# Side-chain swaps in a minibinder against ribosomal protein bS6

The target was the small ribosomal subunit protein bS6 from Pseudomonadota.

Target sequence: MNCYEHTFIAKQDLSESQNQKLIDKYENIINKNLGKVLKTEKWGLRNLAYKIKNNRKGFYFHIKFEGVGKTVEELEGAENIDEILLRFLTVKVKKHDLDINYFEKKDDYKP

Starting minibinder: GLLEKFIELIKEIYIKGEEGKKIELAKIIREKQSPEYIKTLYKALKEAVEEGIMSAEAALLLFAYIFQLPENQ

Folding the sequences together gives this model.
Amino acid sequence: MNCYEHTFIAKQDLSESQNQKLIDKYENIINKNLGKVLKTEKWGLRNLAYKIKNNRKGFYFHIKFEGVGKTVEELEGAENIDEILLRFLTVKVKKHDLDINYFEKKDDYKP
Amino acid sequence: GLLEKFIELIKEIYIKGEEGKKIELAKIIREKQSPEYIKTLYKALKEAVEEGIMSAEAALLLFAYIFQLPENQ
Repeated sequence: MNCYEHTFIAKQDLSESQNQKLIDKYENIINKNLGKVLKTEKWGLRNLAYKIKNNRKGFYFHIKFEGVGKTVEELEGAENIDEILLRFLTVKVKKHDLDINYFEKKDDYKP
Repeated sequence: GLLEKFIELIKEIYIKGEEGKKIELAKIIREKQSPEYIKTLYKALKEAVEEGIMSAEAALLLFAYIFQLPENQ
């Protein structure tokens, strides 16, 4: 089992229930493909540096999980064909730090 | 190549501490808006983390920075 951290950006026009369904979709893919979701973070709606698929904003999400290479392949494969997703990146980490919230390092919601 | 350029920029940022190179990397991605450039960026980030050049947190934050409009200009 390897530790992975994943960040993805979704289209701006999602309701809260659609955001939750999107999270549920990808958590299920991880859990069904030899993985285990440890933590999911919502980083909120953020302005994009340029338009992606005609969106000027996007919802940012972060998932910390354990799995294997197949877990990441299935996750990213599903994301590649998902019209809702704008961008995503998975990185392998040595260990998770579940006490750190990357959201604390992003203050674009206030100003 | 492009991969080597991105890895060198990452080394300059995270090994040599040249924070201004973060802006240069972001500018390249934002101006090209090319699937090949984005795919190469992801490969460079993944390799840099695996080789210990940068932390996974740094890679994900740089990813977020590149696609996010900076709040202060």

Every structure and every effect on binding described here came from computational prediction, and none was measured.

## Step 1: A64->V

The swap A64->V, in helix 4 of the binder, was predicted to stabilize the complex. Alanine had only grazed target Y60, whereas valine rested against both Y60 and F103. Its extra methyl groups probably filled space beside these rings, outweighing the contacts that binder L60 lost with target E5 and L89. This variant became the template, the best design so far and the basis for further swaps.

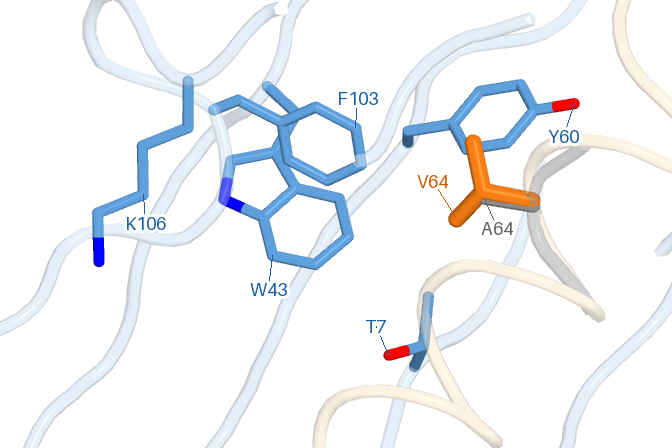
A64->V near target Y60 and F103, with the old side chain in gray, the new one in orange and target residues in blue. Throughout, dashed lines are the polar contacts of just the one model drawn; the description keeps to bonds found in a majority of the models.

## Step 2: L61->W

Also in helix 4, L61->W was expected to reduce affinity. Leucine had lain against target F103, but with tryptophan the binder could not be placed reliably. The bulky indole may have been too large for the site, although there were no dependable contacts to confirm this. The template kept L61.

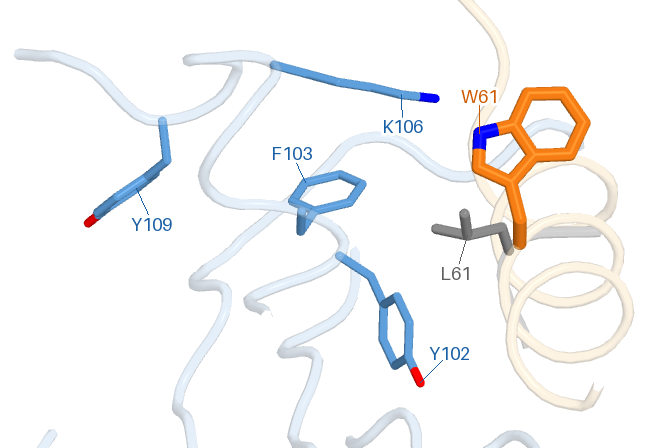
L61->W with target Y102, F103, K106 and Y109.

## Step 3: F67->Y

The helix 4 swap F67->Y left predicted affinity about the same. Tyrosine preserved the packing against target I9, Y50 and R87 and the backbone hydrogen bond with A49, while adding contact with I52 and a hydrogen bond to R87. Elsewhere, binder Y42 lost its hydrogen bond to the backbone of target F88. Gains and losses may have cancelled, and F67 stayed.

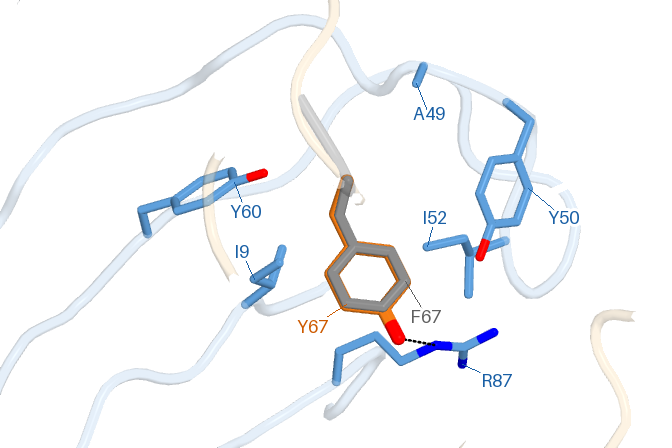
F67->Y among target I9, A49, Y50, I52 and R87.

## Step 4: A56->Q

Introducing A56->Q into helix 4 was predicted to destabilize the complex severely. The alanine methyl had sat against target V93, and the glutamine variant yielded no trustworthy bound arrangement. A close approach between the proteins at this point would plausibly leave no room for a longer side chain. The swap was dropped.

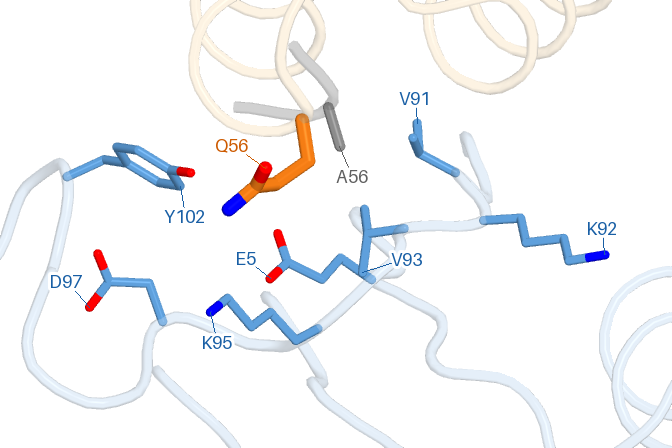
A56->Q near target V91, K92, V93 and Y102.

## Step 5: F63->Y

F63->Y, in helix 4, was expected to hurt binding. Phenylalanine had touched target T7, I9, R87, F88 and L89, all on strands. Tyrosine held the last three and formed a hydrogen bond to the F88 backbone, but lost T7 and I9. Burying a hydroxyl means stripping water from it, a cost that the new bond perhaps failed to repay. F63 was retained.

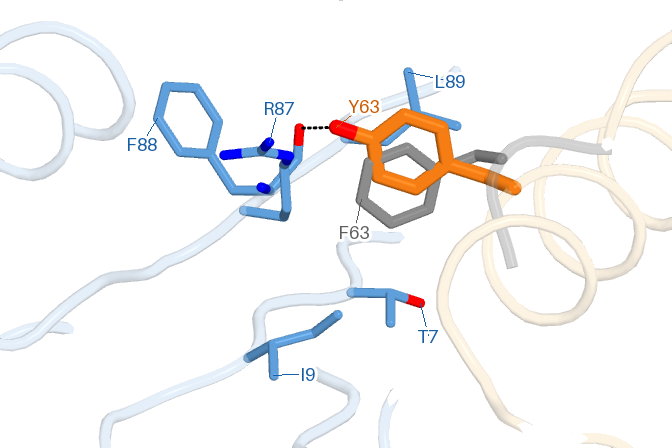
F63->Y with target T7, I9, R87, F88 and L89.

## Step 6: R30->F

In helix 2, R30->F was expected to lower affinity. Arginine had leaned on target A49 and Y50, while the phenylalanine variant gave no reliable model of the complex. A flexible chain with a charged tip may have suited this target loop better than a rigid ring, but the cause remained unresolved. The template was unchanged.

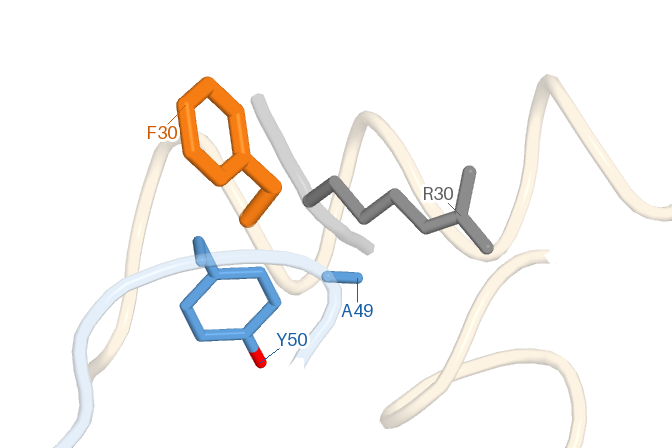
R30->F beside target A49 and Y50.

## Step 7: Y42->F and V49->E

Together, the helix 3 swaps Y42->F and V49->E were predicted to destabilize the complex greatly. Binder Y42 had contacted target F88 and L89 and hydrogen-bonded to the F88 backbone, while binder V49 had just brushed target K92. The double variant had no convincing bound position. Because a hydroxyl was removed and a charge added at once, neither swap could be blamed alone. Both were discarded.

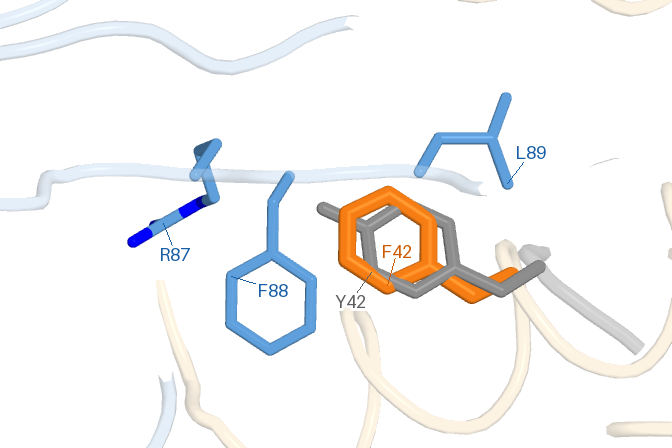
Y42->F with target R87, F88 and L89.

## Step 8: K46->L

The swap K46->L in helix 3 was predicted to destabilize the complex. Lysine had formed a salt bridge with target E76 and also lain against L89. Leucine did neither and touched target V91 instead. That nonpolar contact was apparently a poor exchange for a side chain offering both charge pairing and packing, and the binder kept K46.

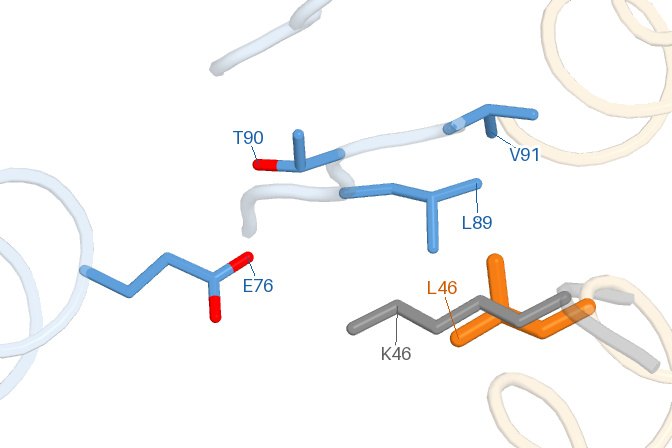
K46->L near target E76, L89 and V91.

## Step 9: F67->L

F67->L, in helix 4, was expected to reduce affinity sharply. The phenyl ring had met target I9, Y50 and R87, with its backbone bonded to A49, and leucine left the binder without a credible placement. Since tyrosine had been tolerated, the site probably needed the reach and flat face of an aromatic ring. Leucine was not carried forward.

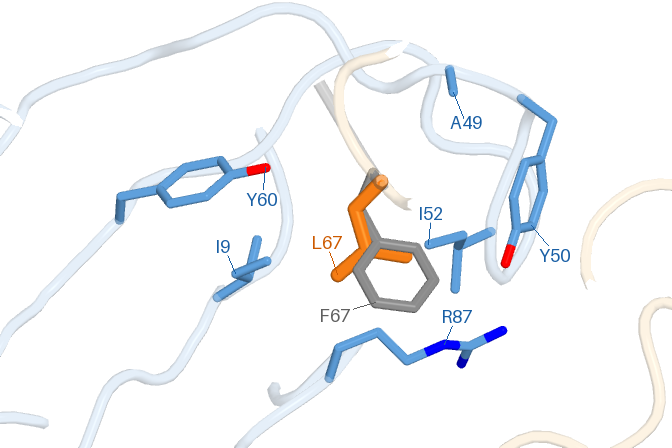
F67->L among target I9, A49, Y50 and R87.

## Step 10: L60->V

Shortening a helix 4 side chain with L60->V was expected to enhance affinity. In the template, leucine had contacted target V91, whereas valine met W43, H62 and Y102. Binder L45 also gained contact with target L89. The smaller branched residue may have let the helices settle differently against the target, bringing those aromatic side chains within reach. The variant became the new template.

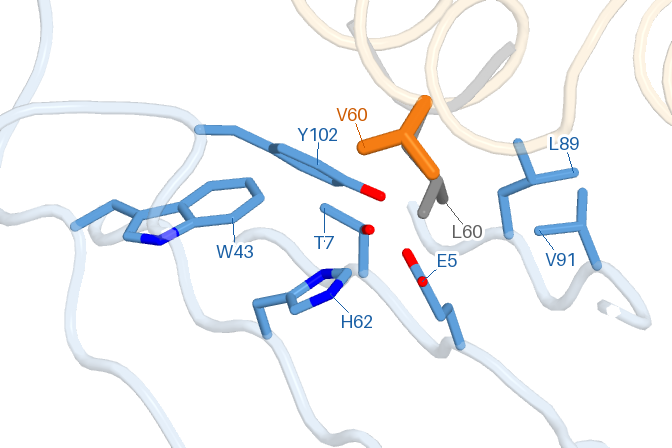
L60->V with target W43, H62, V91 and Y102.

## Step 11: A56->M

A large loss of affinity was predicted for A56->M in helix 4. Alanine had still been touching target V93, and methionine, like glutamine before it, produced no dependable complex. With a polar and a nonpolar replacement faring alike, size was a likelier problem than polarity. A56 stayed.

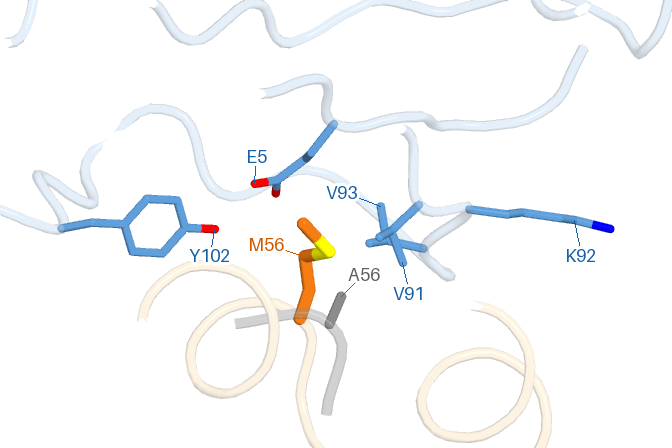
A56->M near target E5, V91, V93 and Y102.

## Step 12: I38->V

In helix 3, I38->V was predicted to stabilize the complex. Both residues rested against target R87, so the contacts did not explain the benefit of trimming one carbon. V38 joined the template.

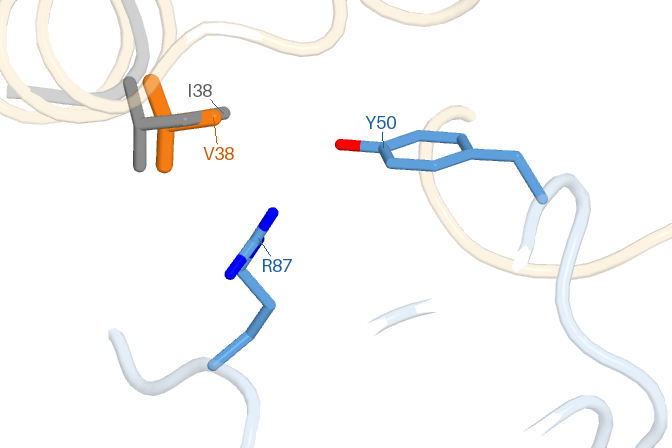
I38->V beside target Y50 and R87.

## Step 13: V38->E

At the same position, V38->E was expected neither to help nor to hurt. Glutamate replaced valine's packing against target R87 with a salt bridge and added a hydrogen bond to target Y50. Meanwhile, binder Y42 lost contact with target F88. That loss and the cost of taking a carboxylate out of water may have offset the new polar bonds. The template kept valine.

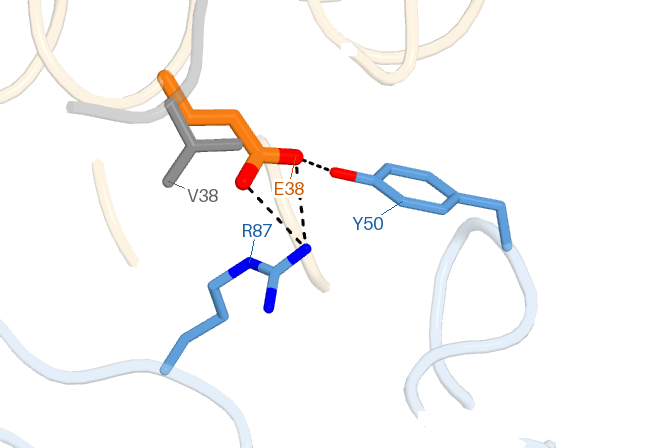
V38->E beside target Y50 and R87.

## Step 14: E57->K and F63->I

The helix 4 pair E57->K and F63->I was expected to hurt binding badly. Binder residue 57 touched target Y102 with either charge. Isoleucine at 63, however, held only target L89, giving up T7, I9, R87 and F88, and binder L45 parted from L89. Loss of the broad ring was a plausible cause, but its effect could not be separated from the charge reversal. Neither swap was kept.

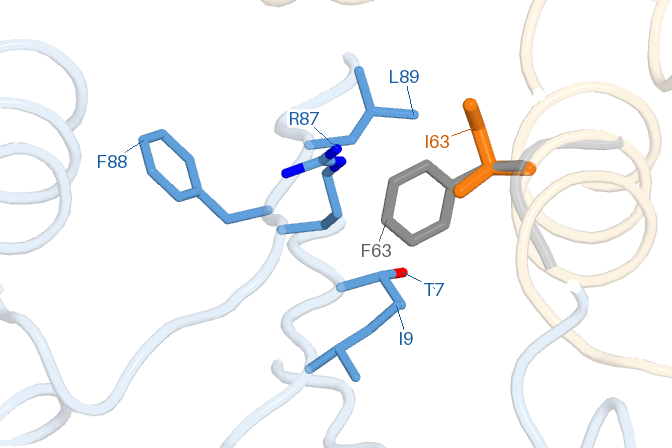
F63->I with target T7, I9, R87, F88 and L89.

## Step 15: F67->M

F67->M, in helix 4, was predicted to destabilize the complex strongly. Methionine kept the backbone bond with target A49 and the contact with R87, but touched I9 in place of Y50. Binder L69 lost both its backbone bond and its packing with target N47, and binder Y42 left target F88, although binder L61 gained target Y102. The result again pointed to a need for an aromatic ring at 67, perhaps partly to position the binder loop that follows. F67 remained.

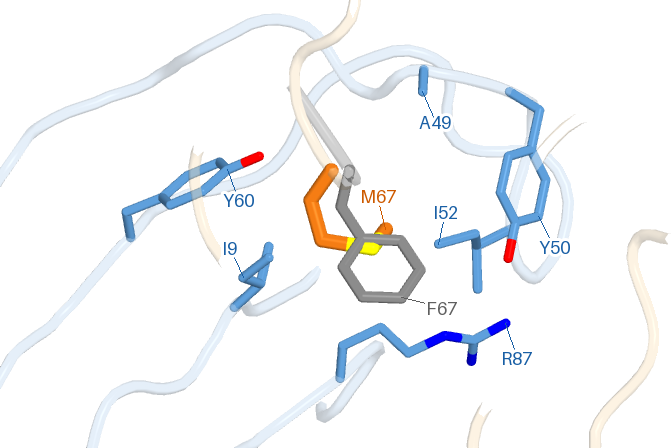
F67->M among target I9, A49, Y50 and R87.

## Step 16: L69->K

In the loop after helix 4, L69->K was expected to help binding. Lysine maintained the backbone hydrogen bond and packing with target N47, but lacked leucine's contact with A49. No new interaction accounted for the gain, though a charged side chain may have been more comfortable at a position open to water. K69 entered the template.

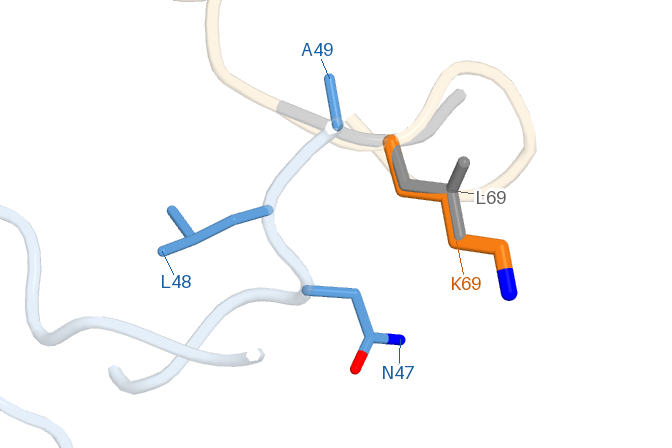
L69->K alongside target N47, L48 and A49.

## Step 17: Q33->F and Y42->F

Combining Q33->F in a binder loop with Y42->F in helix 3 was expected to reduce affinity greatly. Residue 33 stayed against target Y50, while residue 42 kept target L89 but lost F88. Binder F67 gained contact with target I9. These modest shifts hardly explained so large an effect. Y42->F had now appeared in two unfavorable pairs, which made it suspect, but it had not been tested alone. Both swaps were set aside.

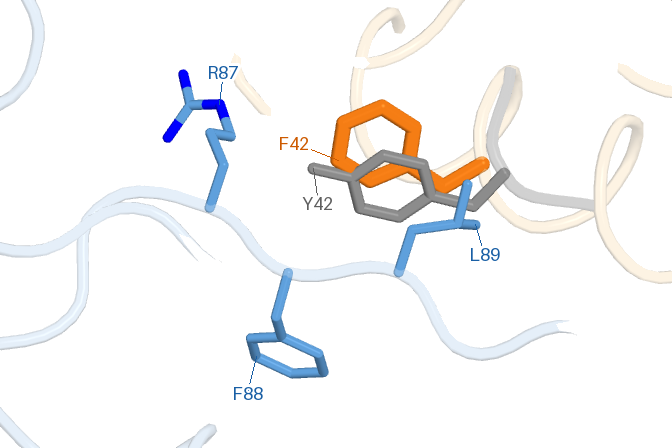
Y42->F near target R87, F88 and L89.

## Step 18: Y42->K and Q68->D

Y42->K in helix 3 and Q68->D in the loop after helix 4 were together predicted to stabilize the complex. Lysine kept tyrosine's packing against target F88 and L89 and made a hydrogen bond to the F88 backbone, which the template had lacked. Aspartate formed a salt bridge with target R46, replacing glutamine's hydrogen bond and packing there.

Either new interaction could have contributed, and the gain came even though binder V60 lost target W43 and binder F63 lost target T7 and I9. Both swaps were carried forward.

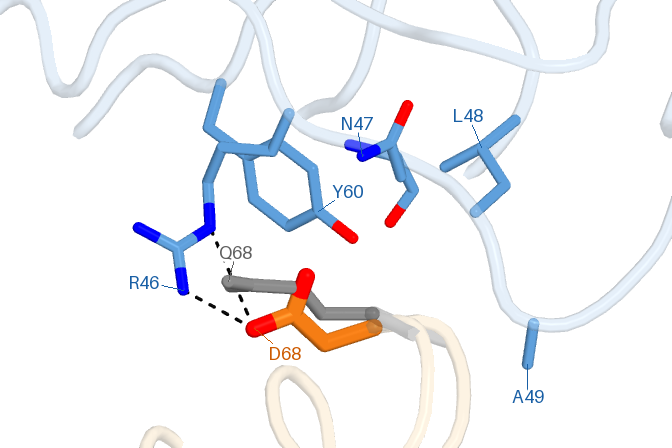
Q68->D with target R46, N47 and Y60.

## Step 19: K42->L

In helix 3, K42->L made little difference to the predicted stability of the complex. Leucine touched only target L89, losing the packing and hydrogen bond with F88, while binder F63 regained target T7 and I9. The bond to F88 thus seemed dispensable, at least when packing recovered nearby. The template kept K42.

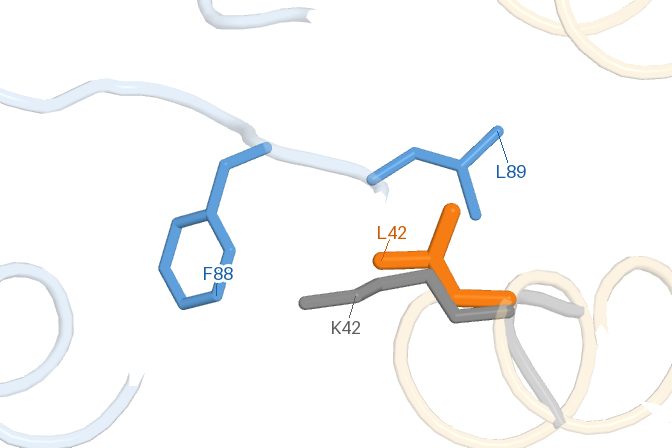
K42->L beside target F88 and L89.

## The resulting design

The best design overall was the template from step 18, which carried I38->V, Y42->K, L60->V, A64->V, Q68->D and L69->K. It was predicted to form a far more stable complex than the starting minibinder, and its interface was modelled with confidence.

Final sequence: GLLEKFIELIKEIYIKGEEGKKIELAKIIREKQSPEYVKTLKKALKEAVEEGIMSAEAAVLLFVYIFDKPENQ

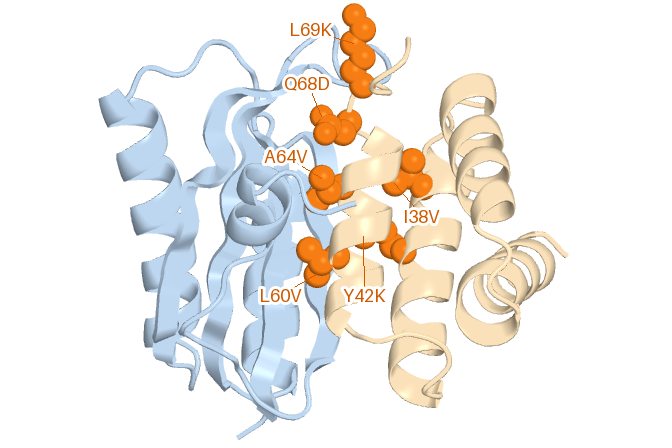
The whole final complex, with the target in pale blue, the binder in pale orange and the side chains that differ from the start as orange spheres.

## What bS6 wanted from a binder

The predictions favored an interface built around two aromatic residues on binder helix 4. Position 63 did best with phenylalanine, lying across target R87, F88 and L89. Position 67 accepted phenylalanine or tyrosine against target Y50 and R87. Around them, compact nonpolar side chains were preferred: alanine at 56 against target V93, valine at 60 against target H62 and Y102, and valine at 64 against target Y60 and F103.

Polar interactions flanked this core. Binder K46 paired with target E76, and binder D68 with target R46, although the aspartate was never assessed alone. The backbones of binder residues 67 and 69 bonded to target A49 and N47, with lysine preferred to leucine at 69. Other binder positions allowed more choice: valine or glutamate served at 38 beside target R87, and lysine or leucine at 42 beside target L89.

In the binder, the predictions argued against long side chains at 56, tryptophan at 61, tyrosine at 63, nonaromatic residues at 67, phenylalanine in place of R30 and leucine in place of K46. Isoleucine at 63 and phenylalanine at 42 also warranted caution, although both were seen only alongside other swaps. An added hydrogen bond or salt bridge did not by itself ensure higher predicted affinity, and had to be weighed against the contacts lost around it.